# Mutating a minibinder against a DUF4232 domain-containing protein

The target is a DUF4232 domain-containing protein from Burkholderiaceae.

Target sequence: MLKTITKTMGVLLCAALSTHAASARAQAVPCEPGQLALSLDDGGGDFNGMSHGGTYVVLRNRGRSRCQIPARPDLAFLDANEQTLQASLQATPGMHPGPVLLPVVIPPHASVRASLRWVTGEVFDDSQCIDASALRVGIGQGALTAPLQAHLCGARAQGPQYQFVPFQPKRPPTN

Starting binder: NEDLFDFFEALVYNYPEFAKLLKRFMAASRSGGSSSSERRRLLEEMRDFARKYGLEEAFDEVEQ

In silico complex, binder last:
Amino acid sequence: MLKTITKTMGVLLCAALSTHAASARAQAVPCEPGQLALSLDDGGGDFNGMSHGGTYVVLRNRGRSRCQIPARPDLAFLDANEQTLQASLQATPGMHPGPVLLPVVIPPHASVRASLRWVTGEVFDDSQCIDASALRVGIGQGALTAPLQAHLCGARAQGPQYQFVPFQPKRPPTN
Amino acid sequence: NEDLFDFFEALVYNYPEFAKLLKRFMAASRSGGSSSSERRRLLEEMRDFARKYGLEEAFDEVEQ
């Protein structure tokens, strides 16, 4: 008597894995800090200019699952002792409190990019400046930190300010 | 591949025009062997879409 081995191929064709019509937002969960890699990129000179500094802020999803971030996460400039320095986001004229920004979904193994710019020259009558050694980006219940050597200046009344172009999905190159 | 589907859901969220292409791919995938060449063609169209947005490396990583 030959032993018949029935291979039970449990092909769970999960129609349940298909997103229903209500899934227009993909239902991504917030990214955890451990799922992302933070890097800063000077853009090979894209931030060259008189009295200004800047950097791209890059978040790469190291995981195999999509996740989402706020387009404008909390940012902090840190000194060499990891203490938060006073710097504020520069308000965009005519936009108060600014537009409502949708979350940005980061595909697995993909990156999203934002940019920071600041005044680095002492171009104010009574400049107030800070020296940052790191940038901290709030993610989920925690944060990511990257080294950043930055000299930020502002007028005495406002203190140091920065401009931030929020995270957004990649777009094709313009012809 | 569960990871590839997750990647596609991210693309639908970020680029709503991708949804039509994904729906065609899902339909071809449900049809079985008679649609295998169309499924492969649609997968290449989705890869071309990803390449246009600078996501081809991510696509290839999840496809493995």

Nothing here is measured in the lab: every structure and every mutation's effect comes from a computational prediction of the interface.

## Helix 1 and its surroundings

The first step, Ala19Asn in binder helix 2, is predicted to be neutral and is not kept. Neither side chain makes lasting contact with the target.

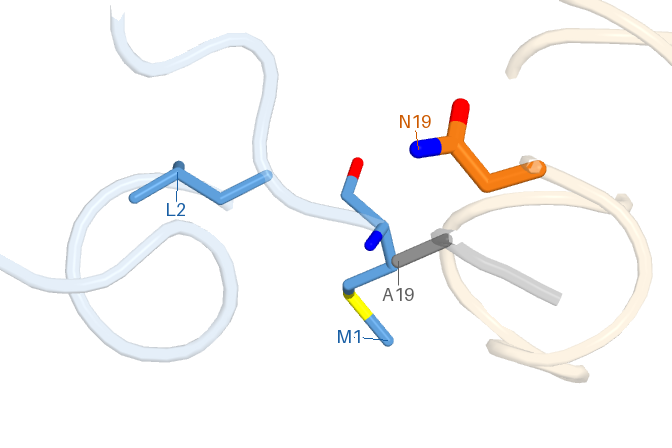
Ala19Asn near target Met1 and Leu2, with the old side chain in gray, the new one in orange and target residues in blue. Here and below, any dashes link polar atoms that lie close in one sampled model; the text follows the consensus of the predictions, so the two can differ.

Asp6Tyr, in helix 1, ranks far worse. Asp6 lies against target Ser65 and holds Arg66 through both a salt bridge and a hydrogen bond to its backbone. The variant cannot be placed reliably, plausibly because a bulky, uncharged ring cannot replace that carboxylate.

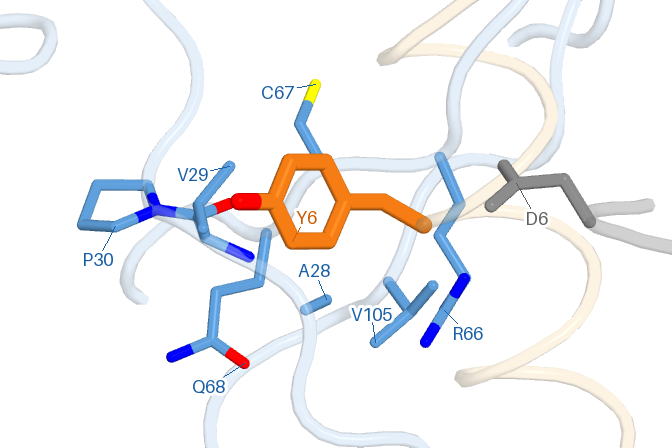
Asp6Tyr laid onto the earlier pose, near target Arg66, Cys67 and Gln68.

Combining Ala10Gln and Asn14Asp in helix 1 with Val62Met in helix 4 has a strongly negative predicted effect. Beforehand, Ala10 fits against target Arg66 and Pro107, Asn14 hydrogen-bonds to the backbone of target Val105, and Val62 meets target Pro108 and His109. No dependable pose emerges. Crowding at position 10 or loss of the amide donor at 14 could be responsible, but neither is isolated.

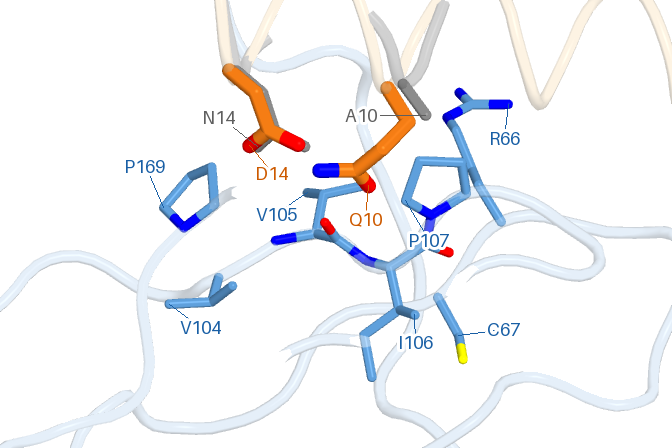
Ala10Gln and Asn14Asp laid onto the earlier pose, near target Arg66, Val105 and Pro107.

With Glu2Trp and Phe5Tyr, early in helix 1, predicted affinity is lower. Neither position steadily touches the target before or after, and binder Glu9 even gains a salt bridge to target Arg66, so the contacts do not explain the decline.

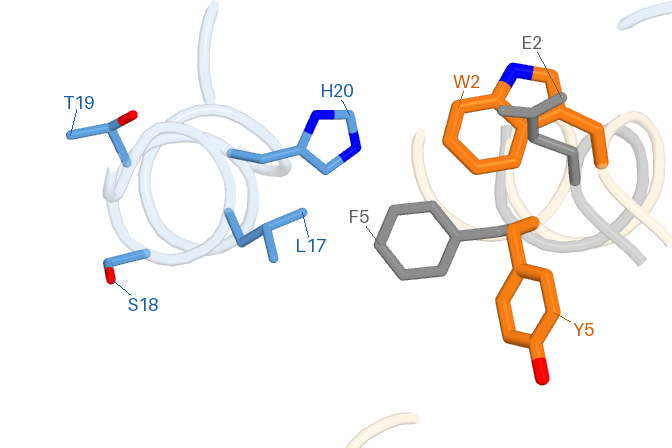
Glu2Trp and Phe5Tyr near target Leu17, Ser18, Thr19 and His20.

Asp3Trp ranks about the same and is set aside. Tryptophan still leans on target Arg64 but gives up the aspartate's salt bridge, and binder Val62 leaves target Pro108. Binder Glu61 may compensate with a new salt bridge to target Arg60 and a hydrogen bond to His109.

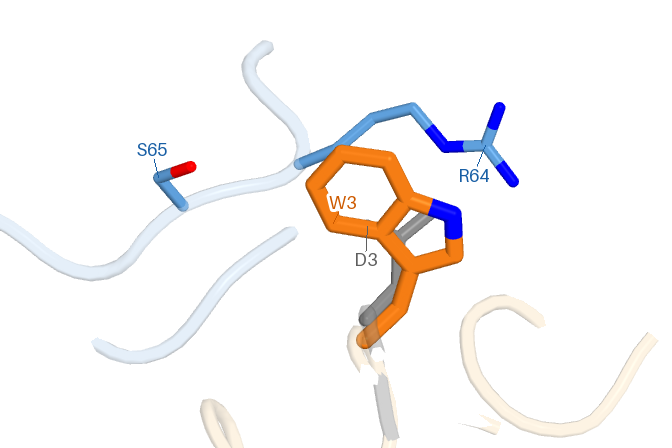
Asp3Trp beside target Arg64 and Ser65.

Val12Ala is predicted to be beneficial, and the variant becomes the best design so far. Neither residue has a persistent target contact. Alanine generally suits a helix better than branched valine, so the benefit may be indirect.

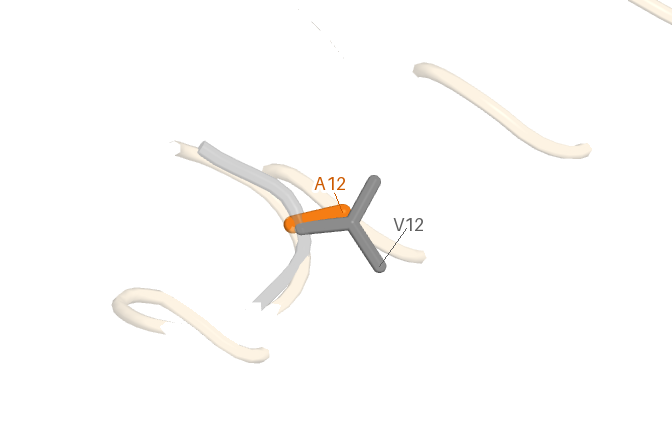
Val12Ala, with no target residue close enough to be drawn.

Asn14Ile ranks worse than this new design. Isoleucine touches target Val105, Pro107 and Pro169 but cannot make the asparagine's hydrogen bond to the Val105 backbone. The binder shifts, separating its Glu9 from target Arg66 and breaking the hydrogen bond from its Tyr13 to the backbone of target Pro103. Added nonpolar contact seems a poor substitute for a directional bond here.

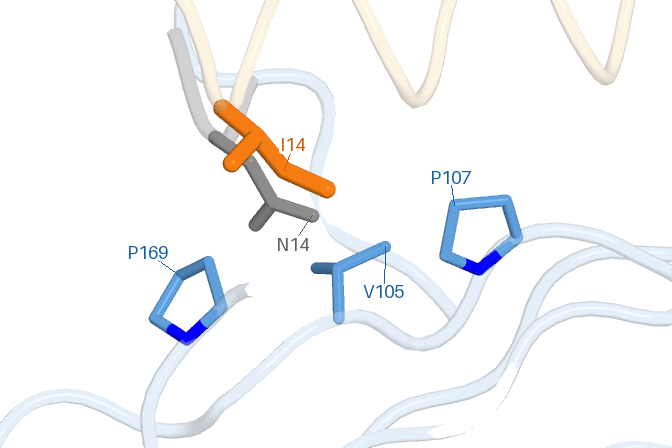
Asn14Ile among target Val105, Pro107 and Pro169.

Glu9Trp with Lys52Phe, in helix 3, is predicted to be strongly deleterious. Glu9 originally rests on target Arg66, and Lys52 on target Pro172. With both charged side chains made aromatic, the binder's placement is uncertain, and the cost cannot be assigned to either.

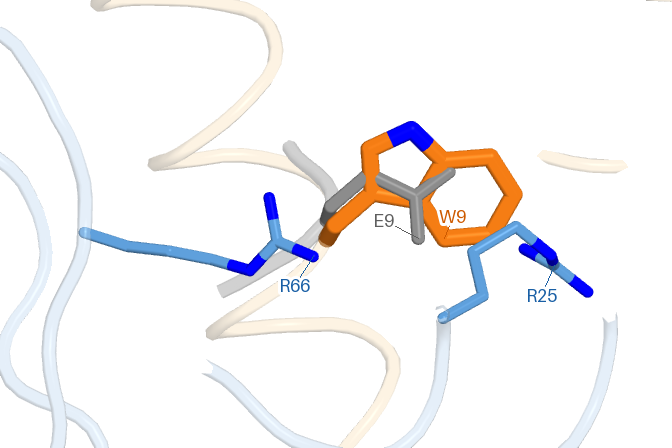
Glu9Trp laid onto the earlier pose, beside target Arg25 and Arg66.

Predicted affinity is also much lower for Ala10Phe with Tyr13Phe, which yields no reliable pose. A ring may not fit where Ala10 meets target Arg66 and Pro107. Phe13, meanwhile, lacks the hydroxyl with which tyrosine can bond to the backbone of target Pro103.

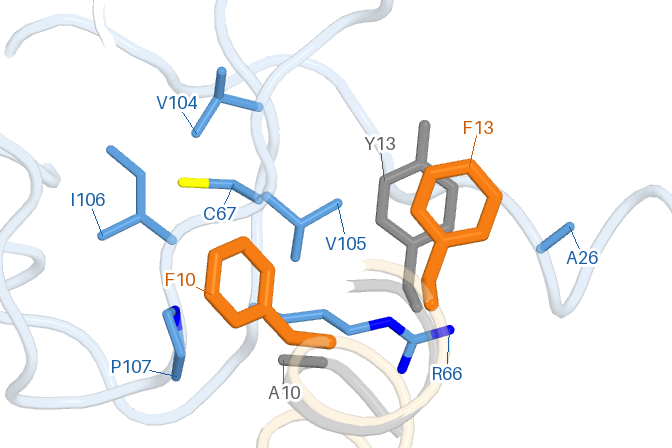
Ala10Phe and Tyr13Phe laid onto the earlier pose, near target Arg66, Val105 and Pro107.

## Helix 1 opposite the target's arginines

Asp3Glu alone leaves the ranking essentially unchanged and is not adopted. The longer acid keeps the salt bridge to target Arg64 and adds a hydrogen bond to target His109, which apparently counts for little by itself.

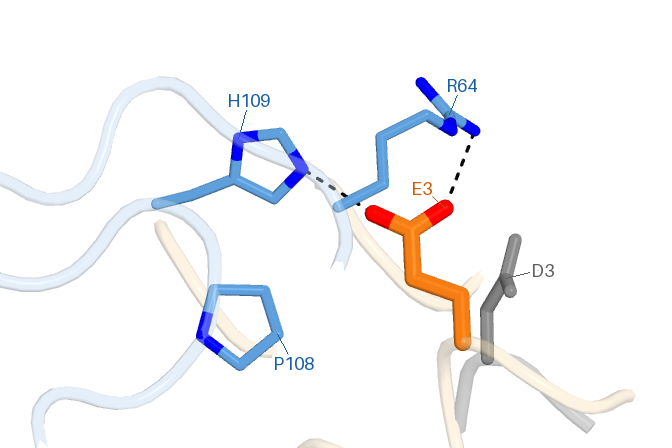
Asp3Glu near target Arg64, Pro108 and His109, with the old binder laid onto the new pose.

Together, Asp3Glu, Asp6Glu and Tyr13Asp rank better, and all three are carried forward. In a shifted pose, Glu3 and Glu6 keep their respective salt bridges to target Arg64 and Arg66, and both reach target Pro108. Asp13 trades the tyrosine's contacts with target Ala26, Gln27 and Pro103 for salt bridges to Arg25 and Arg66, while staying against Val105. An acid between two arginines is a plausible source of the gain, though this step does not isolate it.

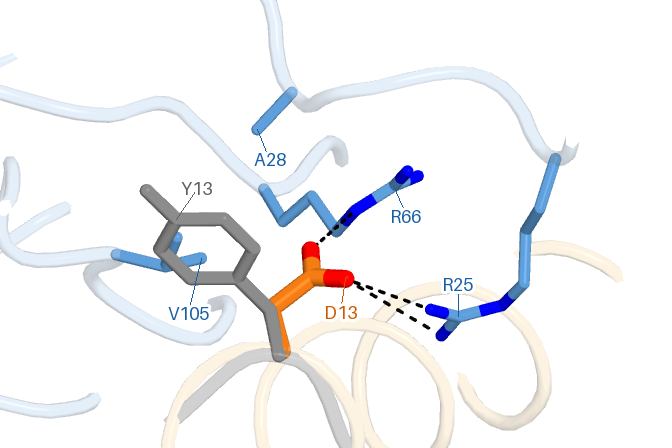
Tyr13Asp near target Arg25, Arg66 and Val105, with the old binder laid onto the new pose.

## Helices 3 and 4

The predicted effect of Tyr53His in helix 3 with Leu55Trp in helix 4 is positive, and both join the best design so far. His53 keeps the tyrosine's contact with target Pro172 but not Arg171. Where Leu55 meets only target Lys170, tryptophan also covers Pro107, Ala110, Val112 and Pro169, although binder Leu11 loses touch with that Pro107. The broad indole probably suits this largely nonpolar patch, but His53 may contribute too.

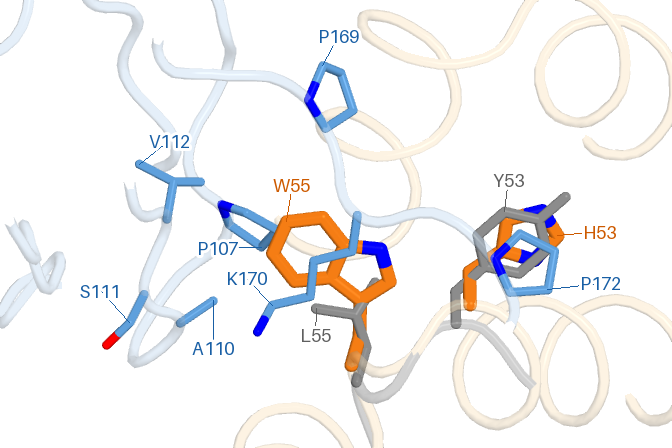
Tyr53His and Leu55Trp with target Pro107, Ala110, Val112, Pro169, Lys170 and Pro172.

Ala58Gln, further along helix 4, lowers predicted affinity. Alanine sits against target His109 and Ala110, whereas glutamine retains only Ala110. Binder Glu3 and Phe7 lose target Pro108, and Trp55 loses target Val112. Despite new contacts elsewhere with target Leu13 and Lys170, the longer side chain appears to loosen a close fit.

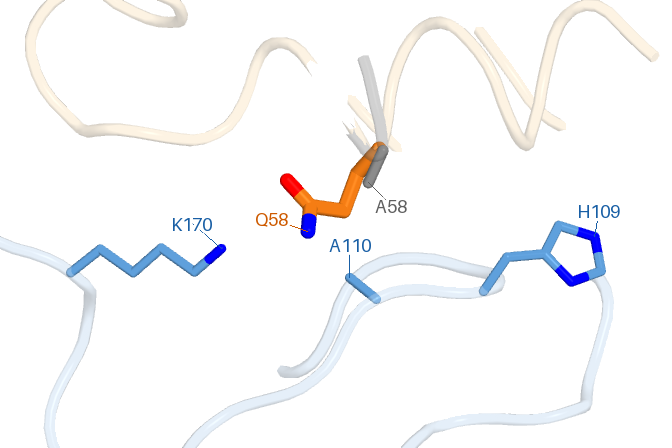
Ala58Gln near target His109, Ala110 and Lys170, with the old binder laid onto the new pose.

## The arginine cluster and the proline-rich loops

Glu9Asp in helix 1 is predicted to be neutral, so glutamate stays. The shorter acid touches target Arg25 and Arg66 but loses the salt bridge and backbone hydrogen bond to Arg25. Binder Ala12 now bonds to that arginine through its own backbone, perhaps offsetting the loss.

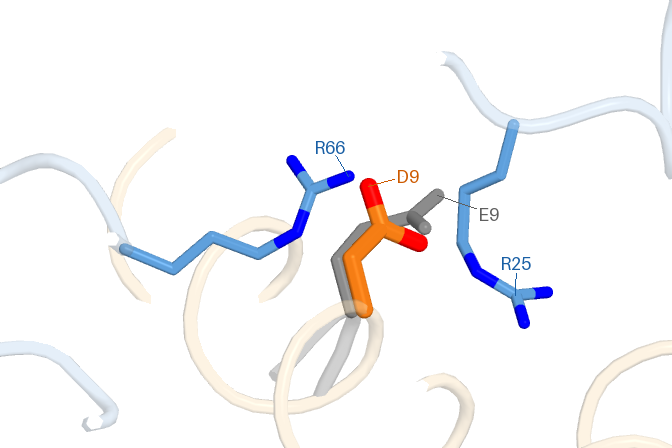
Glu9Asp beside target Arg25 and Arg66.

Lys52Arg ranks level with the best design so far and is not retained. Both side chains are positive and only graze target Pro172 and Pro173, consistent with a peripheral position.

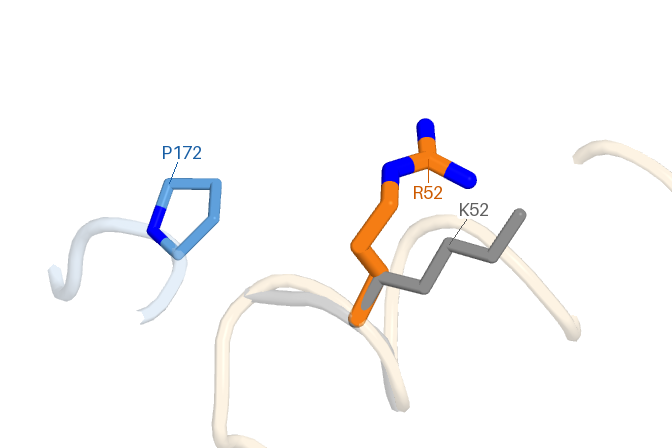
Lys52Arg near target Pro172.

The combination of Glu9Ile, Asp13Glu and Trp55Leu ranks far worse. The pose moves, and both salt bridges to target Arg25 disappear: Ile9 lies against target Leu17 and Arg66, while Glu13 pairs only with Arg66. Leu55 merely brushes target Ala110, Ser111 and Lys170. Charge pairing and nonpolar coverage shrink together, so either could explain the drop.

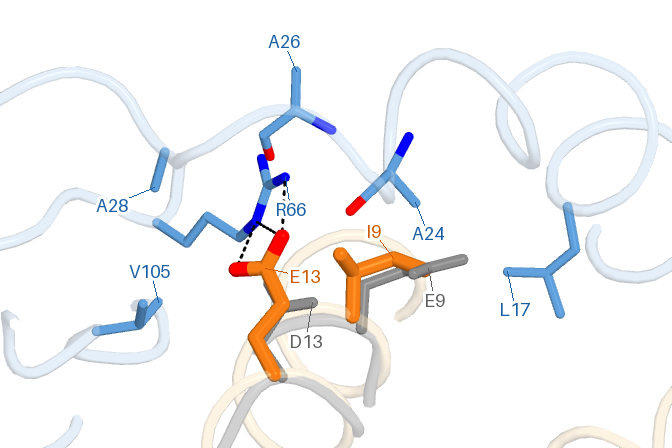
Glu9Ile and Asp13Glu near target Leu17, Arg66 and Val105, with the old binder laid onto the new pose.

Ala10Lys with Asp13Leu has a large negative predicted effect. The variant has no trustworthy pose, but the earlier one suggests two causes. Lysine brings bulk and positive charge next to target Arg66, and leucine removes the acid that bridges that arginine and Arg25.

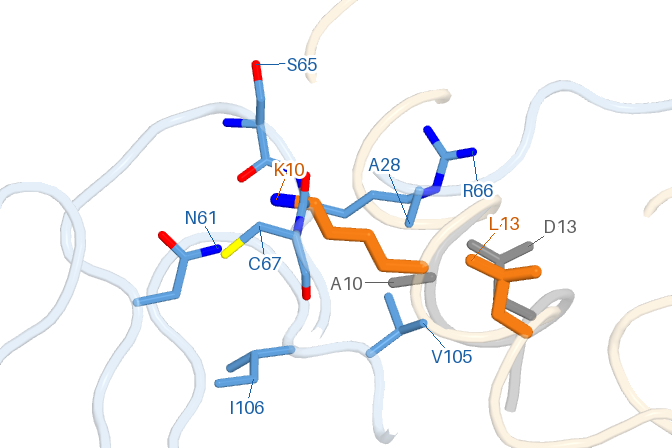
Ala10Lys and Asp13Leu laid onto the earlier pose, near target Ser65, Arg66 and Val105.

For Glu6Asn with Asp13Ile, predicted affinity is much lower. Asn6 still hydrogen-bonds to target Arg66 and Ile13 still touches target Val105, but neither can form a salt bridge. As the binder shifts, its Glu9 loses the bridge to target Arg25, and its Trp55 loses target Val112 and Lys170 while gaining a bond to the Ser111 backbone. Uncharged contacts seem unable to replace the ion pairs.

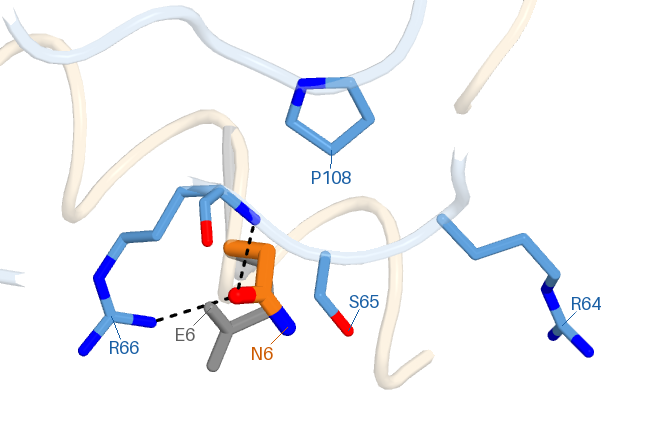
Glu6Asn near target Ser65, Arg66 and Pro108, with the old binder laid onto the new pose.

Glu3Asp with Asp13Tyr restores two starting residues and is predicted to be strongly deleterious. Asp3 keeps its bridge to target Arg64 but loses Pro108 and His109, and Tyr13 rests on target Gln27 and Val105 without pairing with any arginine. Binder Glu9 again loses its bridge to target Arg25, and Trp55 its contact with target Val112. Because the two acids at position 3 rank alike in an earlier design, losing Asp13 is the likelier cause.

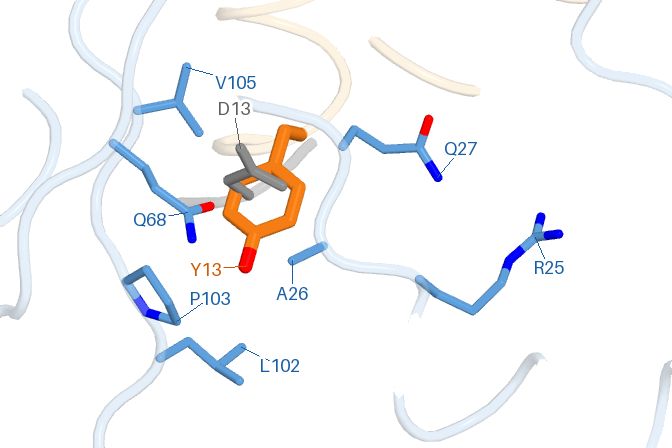
Asp13Tyr near target Arg25, Gln27, Pro103 and Val105.

## The whole interface

The best design overall carries Asp3Glu, Asp6Glu, Val12Ala, Tyr13Asp, Tyr53His and Leu55Trp. It ranks far better than the starting binder, and its interface is predicted with confidence.

Final binder: NEELFEFFEALADNYPEFAKLLKRFMAASRSGGSSSSERRRLLEEMRDFARKHGWEEAFDEVEQ

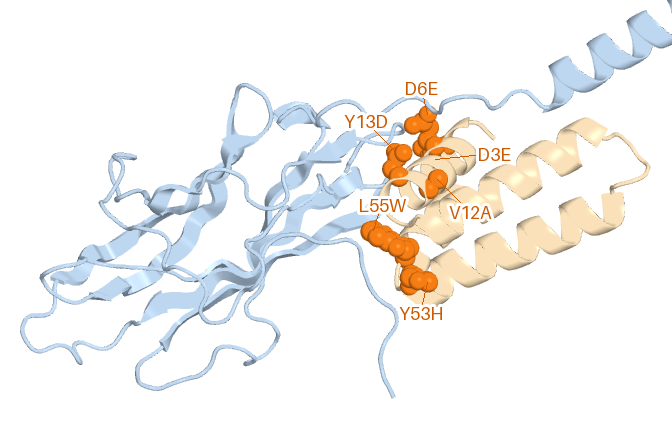
The final complex, with the target in pale blue, the binder in pale orange and side chains that differ from the start as orange spheres.

The predictions favor an acidic face on binder helix 1, especially Glu6 against target Arg66 and Asp13 between target Arg25 and Arg66. Binder position 9 accepts either acid, and position 3, beside target Arg64, tolerates either acid or tryptophan. Binder Asn14 supplies an amide for the backbone of target Val105, and alanine is preferred to valine at the noncontacting position 12.

Along the target's proline-rich loops, the favored design keeps Phe7 against target Pro107 and Pro108, and Tyr15 against target Pro169 and the Lys170 backbone. It also spreads a large aromatic, Trp55, over target Pro107, Ala110, Val112 and Pro169. The support for Trp55, like that for Asp13, comes from combined mutations.

The predictions argue against enlarging binder Ala58 and probably Ala10, replacing Asn14 with a hydrophobic residue, or removing the negative charge at positions 6 and 13.